Side-chain replacements in a nanobody designed against a phage head-tail adapter protein

The target was a phage head-tail adapter protein from Sphingobium, or possibly one domain of it. The site comprised a short, largely hydrophobic stretch of helix and the loop and strand residues beside it.

Target sequence: MGMPVADLAAIHAAFADPVVYTGAGLTAAPLTAICSDVPADAFLGAGATARHISFEFRASDLPSAPGKGDIIVHDGVNWSVIDIVRRRDIAAWSLSVEKAL

Starting binder, a nanobody (VHH) of 115 residues: EVQLVESGGGLVQAGESLRLSCAASGSTSGIEVMGWYRQPPGKQREGVAAILSDGTLVYAESVKGRFAISKANAKNTVYLQMNSLRPEDTAVYYCKVRLPTRSYWGQGTQVTVSS

A model of the two together, with the target as the first chain:
């Protein structure tokens, strides 16, 4: 809520990666998203195995709400959306993913 | 294909400075963004600073006023001057360049700031 719109656009321009998105009314659409990679072991300590990967999309780039099972292609890897958080404070969707086929 | 080589990391005490360098080689035409990320121990990788193709500089709030990004266009090299370092700046620092279709990452360089 405290960040100006111009700062959000600059942050996205600086840190987002190209992706290809299918879902929310889009088919294989080129978009950009900020990729976050959070090791699961940060909560459980050394030896934890799973990583949590999420993609942050500007809400304005999606014509409708994203859905579970939407597909994100990033650096040649297909990801499937498994959880969806609306971040109204930054006008974005945060999409947790797992590897798809 | 783009290859990135970082240098300049190391161990320093709080309050000191380090300068990181990242040289890009290979198919470097079309780079839209050059920047630095870091991954602190046990945390997600986060953006630190970037230069957009129009010269716009972007910084994470936590480093504004302490870090400065610059580039030497003739060398395809980006620099990160890190001043007033704090223990929370301890991380592996990665150089990244973005082209229209994908990004390329360096191997990372360790920065450790002791109290």
């Amino acid at each position: 809520m405290g960040m100006p719109v111009a700062d959000l656009a600059a942050i996205h321009a600086a840190f987002a990666d190209p992706v290809v998105y299918t879902g929310a009314g889009l088919t294989a659409a080129p978009l950009t998203a900020i990729c976050s990679d959070v090791p699961a072991d940060a909560f459980l300590g050394a030896g934890a195995t799973a990583r949590h990967i999420s993609f942050e999309f500007r809400a304005s780039d999606l014509p409708s709400a994203p859905g579970k099972g939407d597909i994100i292609v990033h650096d040649g890897v297909n990801w499937s959306v498994i959880d969806i958080v609306r971040r109204r404070d930054i006008a974005a969707w945060s999409l947790s993913v797992e590897k798809a086929l | 294909e783009v290859q990135l080589v970082e240098s300049g990391g190391g161990l320093v005490q709080a309050g000191e400075s380090l300068r990181l360098s990242c040289a890009a080689s290979g198919s470097t035409s079309g780079i839209e963004v050059m920047g630095w990320y870091r991954q602190p121990p046990g945390k997600q990788r986060e953006g630190v600073a970037a230069i957009l193709s129009d010269g716009t500089l972007v910084y994470a709030e936590s480093v504004k006023g302490r870090f400065a990004i610059s580039k030497a266009n003739a060398k395809n090299t980006v620099y990160l001057q890190m001043n007033s370092l704090r223990p929370e700046d301890t991380a592996v620092y990665y150089c990244k360049v973005r082209l229209p279709t994908r990004s390329y990452w360096g191997q990372g360089t360790q920065v450790t700031v002791s109290s």

All structures and effects on binding were computed rather than measured, and are at best reasonable guesses. Residues are numbered sequentially along each chain, not by an antibody scheme.

At the start, binder residues V33 in CDR1 and A50, L52 and V58 in CDR2 gathered around A14 of the target helix. In the binder framework, Y37 lay against target F15 and hydrogen-bonded to its backbone, while Q44 rested on target V38. In CDR3, K96 formed a salt bridge with target D17, and R98 and S103 supplied hydrogen bonds nearby.

The first variant carried R98->E + S103->R in CDR3. R98 had hydrogen-bonded to the backbone of target A13 and A16 and leaned on target P18, while S103 had hydrogen-bonded to target D17. Predicted binding fell far behind that of the starting design, which was kept. No reliable bound arrangement emerged. Glutamate may have been repelled by target D17, or arginine may have been too large for position 103, but the effects were not separated.

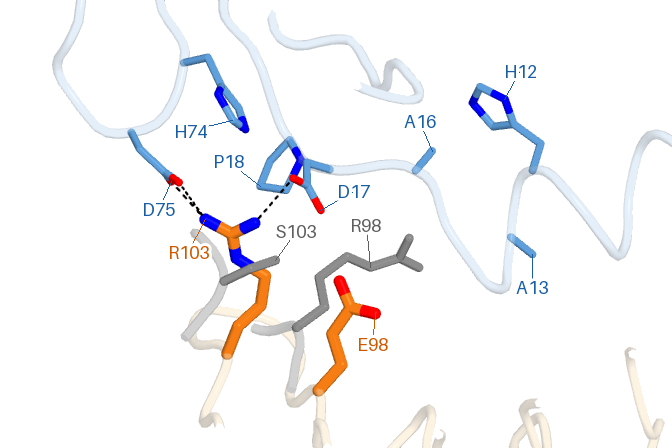
R98->E + S103->R near target A13, A16, D17 and P18, with old side chains in gray, new ones in orange and target residues in blue. These views use one predicted model apiece and draw its polar contacts as dashes; a bond that most other predictions lack is treated as absent in the text.

L99->S + P100->G changed adjacent CDR3 residues that had only grazed target P18. Next to the starting design, this variant was predicted to bind worse, and it was dropped. The binder shifted, and neither new residue held a steady contact. Serine and glycine probably made the loop more flexible and so more costly to order on binding.

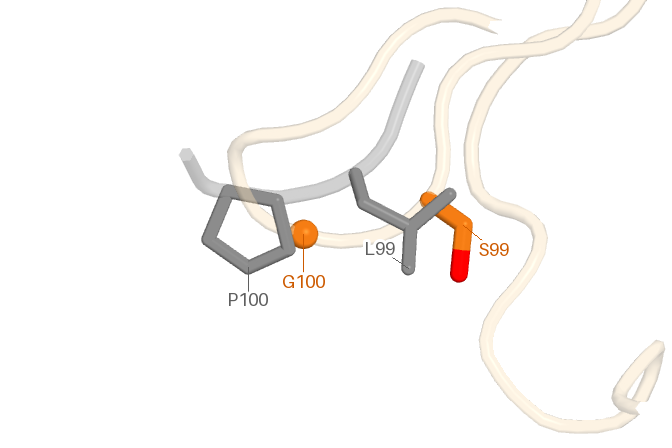
L99->S + P100->G, with no target residue close enough to be drawn.

L52->W enlarged a CDR2 side chain that had rested on target A14. The variant was expected to bind about as well as the starting design, which remained the best design so far. Tryptophan covered target A13 and A14 in a shifted pose. Binder R102 gained a salt bridge to target D75, R98 a hydrogen bond to the backbone of target A14, and the S103 backbone one to target D17, but binder V58 lost contact with target A14. The gains and the cost of repositioning may have cancelled.

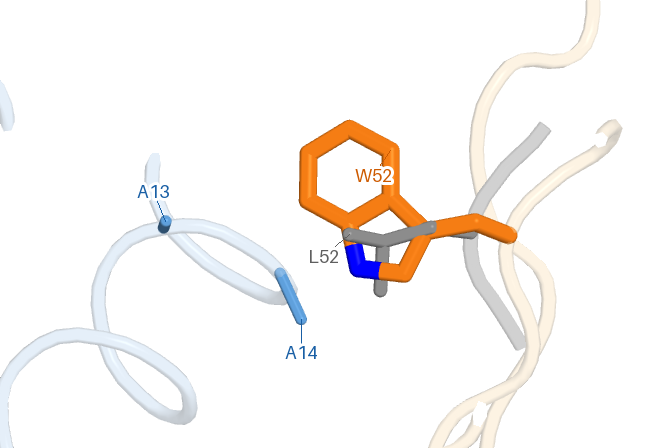
L52->W beside target A13 and A14, with the old binder laid onto the new pose.

R98->V replaced the arginine that had reached target P18 and the backbone of target A13 and A16. Computed affinity was higher than for the starting design, and this became the best design so far. Valine only brushed target A16 and P18. Binder S103 lost its hydrogen bond to target D17, while binder L52 gained contact with target A13. A compact, uncharged residue may have suited this spot because a long, charged one must give up water and mobility, a cost that hydrogen bonds do not always repay.

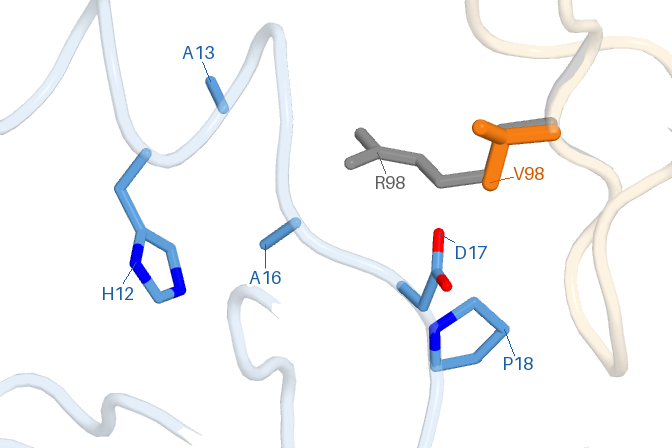
R98->V with target H12, A13, A16, D17 and P18.

S29->F + V98->R altered a CDR1 serine with no steady target contact and restored arginine in place of the valine near target A16 and P18. Modelled binding trailed that of the best design so far by a wide margin, and the pair was discarded. The binder could not be placed with confidence. Arginine presumably undid the earlier gain, but it had allowed a defined pose at the start, so phenylalanine may also have contributed.

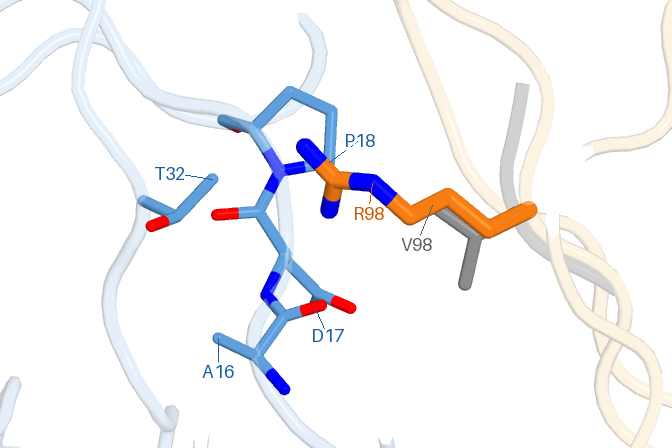
V98->R near target A16, D17, P18 and T32, with the variant laid onto the earlier design's pose.

L99->P + P100->V moved the CDR3 proline one place earlier, changing residues that had lightly touched target P18. Compared with the best design so far, the variant was predicted to bind far worse and was not kept. Its position on the target was uncertain. Because the original contacts were so light, an altered loop shape seemed a likelier cause than lost packing.

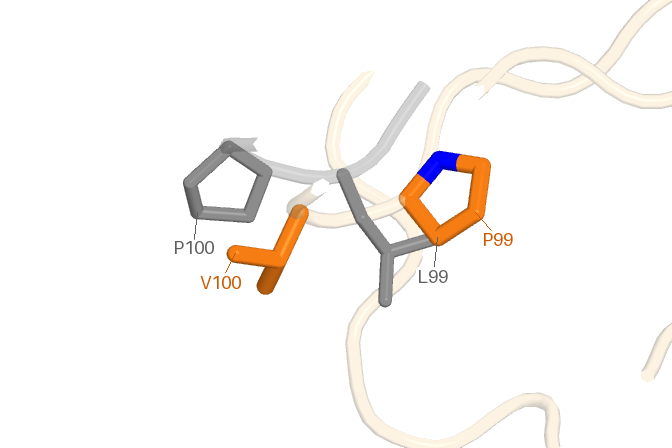
L99->P + P100->V, with no target residue within drawing distance.

In A50->F + R102->Q, the CDR2 alanine had sat against target A14 and F15, and the CDR3 arginine had skimmed target P18 and D75. The variant was expected to bind much less avidly than the best design so far and was set aside. No dependable complex was obtained. A phenyl ring plausibly crowded the helix where a methyl group had fitted, although removing a positive charge near target D75 could also have mattered.

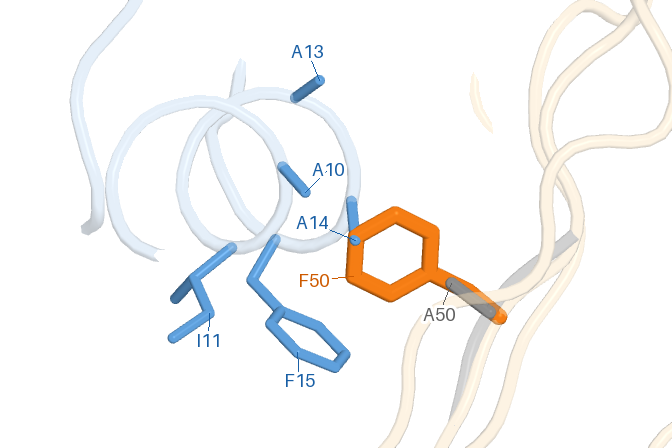
A50->F near target A10, I11, A13, A14 and F15, with the variant laid onto the earlier design's pose.

V58->I + R102->K combined conservative replacements. V58 in CDR2 had contacted target A10, I11 and A14, and R102 had lain just within reach of target P18 and D75. Predicted affinity was lower than for the best design so far, which was retained. Isoleucine kept target A10 and A14 but lost I11. Lysine formed a salt bridge with target D75, and binder S103 regained its hydrogen bond to target D17. A poorer fit on the helix may have outweighed these polar gains, though neither replacement was tested alone.

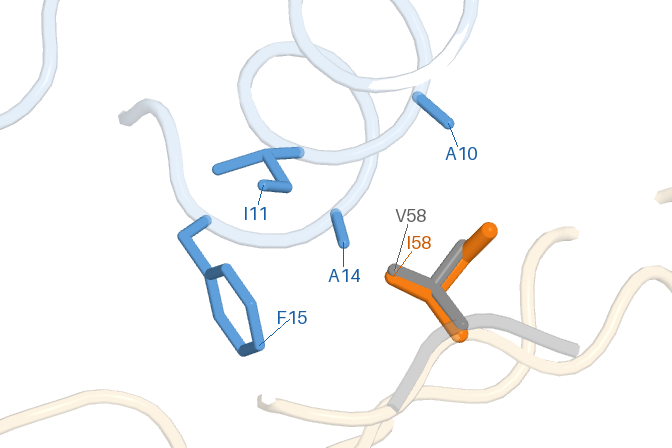
V58->I against target A10, I11, A14 and F15.

P100->G, now on its own, removed the proline at the edge of target P18. Computed binding lagged far behind that of the best design so far, so proline stayed. Glycine made much the same faint contact, leaving the contacts no explanation to offer. The rigid proline backbone may have helped hold CDR3 in shape, consistent with the earlier variants that lacked it.

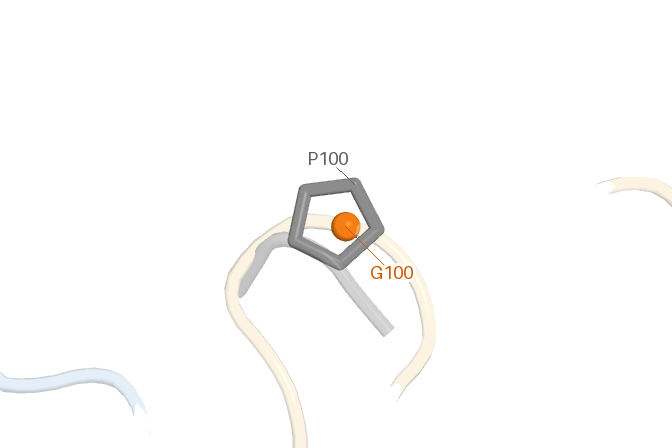
P100->G, with no target residue near enough to appear.

T101->V + R102->A replaced CDR3 residues that had both brushed target P18, with R102 also near target D75. Relative to the best design so far, the variant was modelled as binding far worse and was dropped. Both new residues still grazed target P18, but alanine did not reach target D75, and binder L52 lost contact with target A13. Loss of the charge or of the threonine hydroxyl may have unsettled the loop.

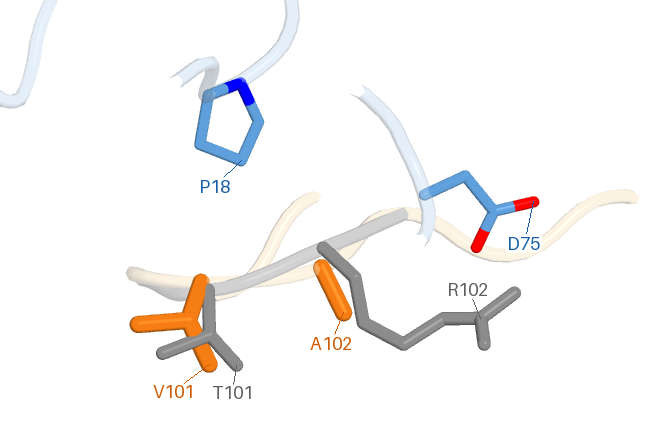
T101->V + R102->A with target P18 and D75.

M34->R + L57->P changed a residue in CDR1 and one in CDR2, neither in steady contact with the target. The variant was expected to bind more avidly than the best design so far, and both replacements were carried forward alongside V98. Neither new residue engaged the target, so contacts did not explain the gain. An indirect effect on the neighboring binder residues V33 and V58 was possible, but neither replacement could be credited alone.

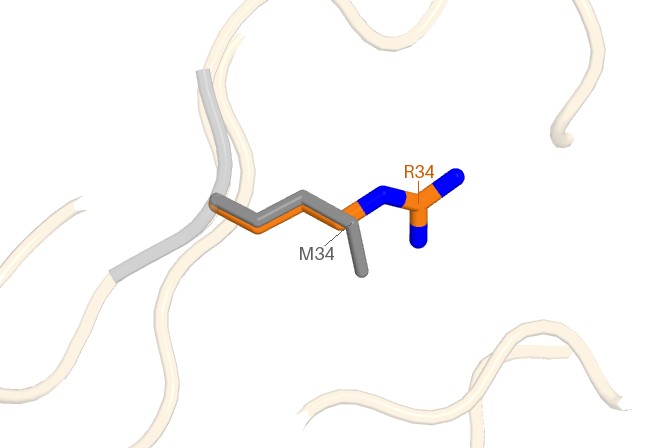
M34->R, with no target residue close enough to be shown.

V58->S put a small polar residue where valine had met target A10, I11 and A14. Predicted binding fell far short of that of the best design so far, and valine was kept. The variant had no convincing docked position. Serine probably left this nonpolar face of the helix poorly covered. Together with the isoleucine variant, this suggested that both hydrophobicity and shape mattered here.

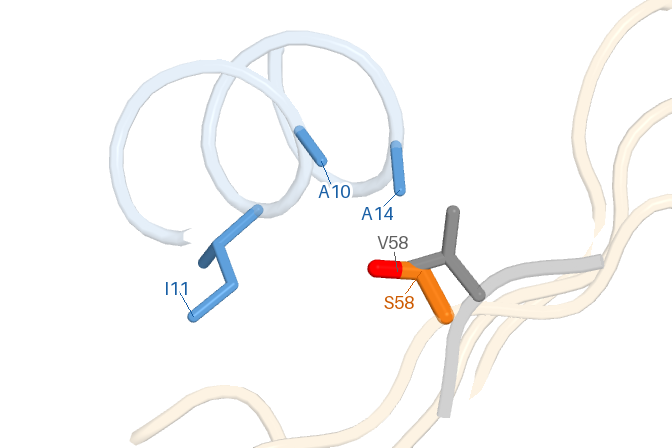
V58->S facing target A10, I11 and A14.

V33->I + T101->I enlarged the CDR1 valine that had rested on target A14 and the CDR3 threonine that had grazed target P18. Next to the best design so far, the variant was predicted to bind much worse and was discarded. I33 made only marginal contact with target A13 and A14, and I101 with target P18. Extra bulk may have spoiled the fit at position 33. However, both variants that removed T101 fared badly, so the threonine may have had a role of its own.

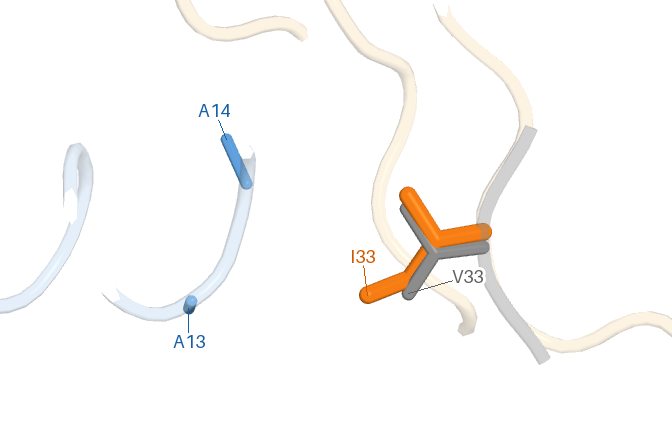
V33->I beside target A13 and A14.

L52->A shortened the CDR2 leucine that had covered target A13 and A14. The variant was expected to bind less avidly than the best design so far, and leucine remained. Alanine made no steady contact with the target. The simplest inference was that it was too short to reach the small side chains of the helix and shield them from water.

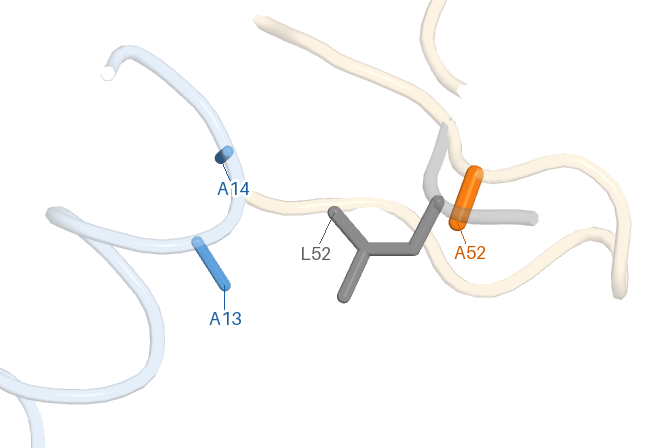
L52->A with target A13 and A14.

S103->T added a methyl group to a CDR3 serine that, by this stage, hydrogen-bonded to target D75 through its backbone and side chain. Computed affinity was higher than for the best design so far, and the replacement was adopted. Threonine preserved the bonds to target D75 and also packed against target D17. It probably helped by adding contact without giving up the hydroxyl, and its branching may have steadied the local backbone.

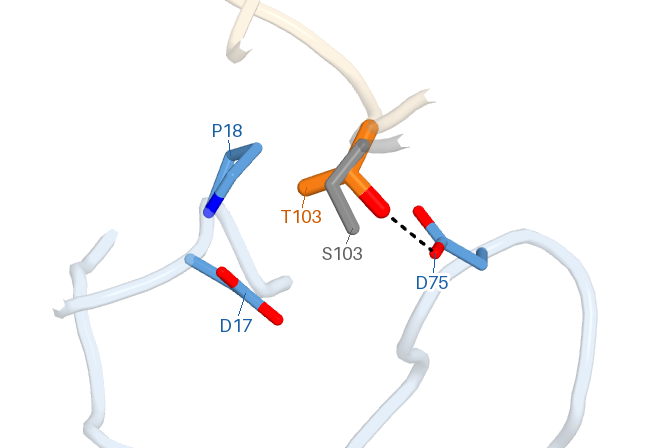
S103->T among target D17, P18 and D75.

L99->P replaced the leucine that had skimmed target P18, this time leaving binder P100 in place. Modelled binding trailed that of the best design so far, and the variant was not kept. Proline touched target P18 just as lightly, so the contacts did not account for the loss. An additional proline may have constrained the loop in a less suitable shape.

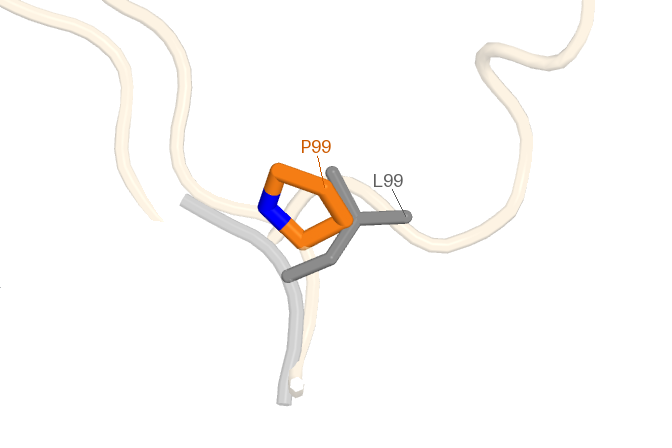
L99->P, with no target residue in drawing range.

L52->W was tried again, now in a binder carrying R34, P57, V98 and T103, where the leucine lay against target A13 and A14. Compared with the best design so far, the variant was predicted to bind far worse and was rejected. No trustworthy pose was found. Tryptophan had earlier been tolerated together with a shift of the binder, and the revised interface may have been unable to absorb such a movement.

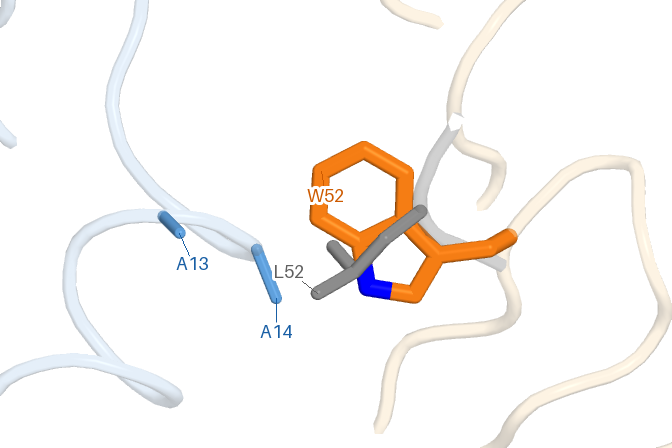
L52->W near target A13 and A14.

T103->R replaced the threonine that had contacted target D17 and hydrogen-bonded to target D75. The variant was expected to bind far less avidly than the best design so far, so threonine was retained. The bound arrangement was again uncertain. Despite the nearby aspartates, arginine was probably too long for a position that suited short hydroxyl side chains, in line with the first variant.

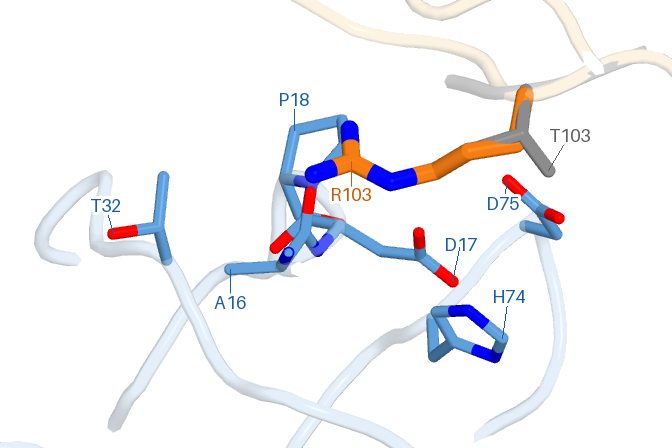
T103->R near target D17, P18, H74 and D75, with the variant laid onto the earlier design's pose.

The best design overall carried M34->R + L57->P + R98->V + S103->T. It was predicted to bind far better than the starting design, and its interface was modelled with confidence.

Final sequence: EVQLVESGGGLVQAGESLRLSCAASGSTSGIEVRGWYRQPPGKQREGVAAILSDGTPVYAESVKGRFAISKANAKNTVYLQMNSLRPEDTAVYYCKVVLPTRTYWGQGTQVTVSS

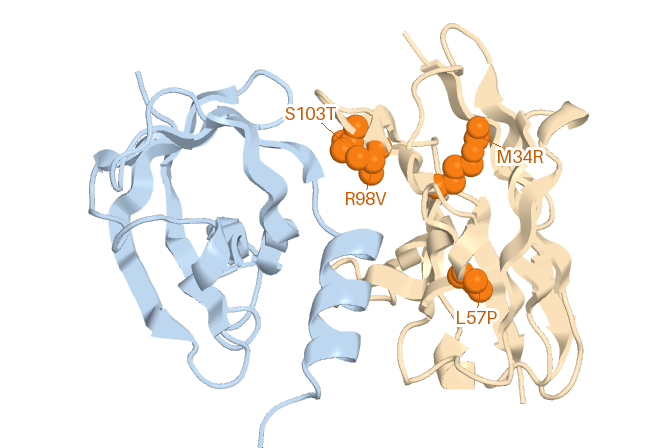
The whole final complex, with the target in pale blue, the binder in pale orange and the side chains that differ from the start as orange spheres.

Overall, the predictions favored closely fitted nonpolar side chains along the target helix: binder A50 on target A14, L52 on target A13 and A14, and V58 on target A10 and A14. Binder Y37 on target F15, Q44 on target V38 and the salt bridge from K96 to target D17 were present at both start and finish, although these positions were never varied. In CDR3, the predictions favored a compact valine at position 98 against target P18, proline at 100, and threonine at 103 to pack against target D17 and hydrogen-bond to target D75. Binder R34 and P57 were favored as a pair, without direct contact.

The predictions argued against shrinking L52 or enlarging it to tryptophan, placing serine at 58 or arginine at 98 or 103, and removing, moving or adding a proline at 99 and 100. Larger residues at 33, 50 and 58 and replacements of T101 or R102 also looked unfavorable, though only on the evidence of paired changes. At this site, side-chain fit and loop shape appeared to matter more for predicted binding than additional hydrogen bonds or salt bridges.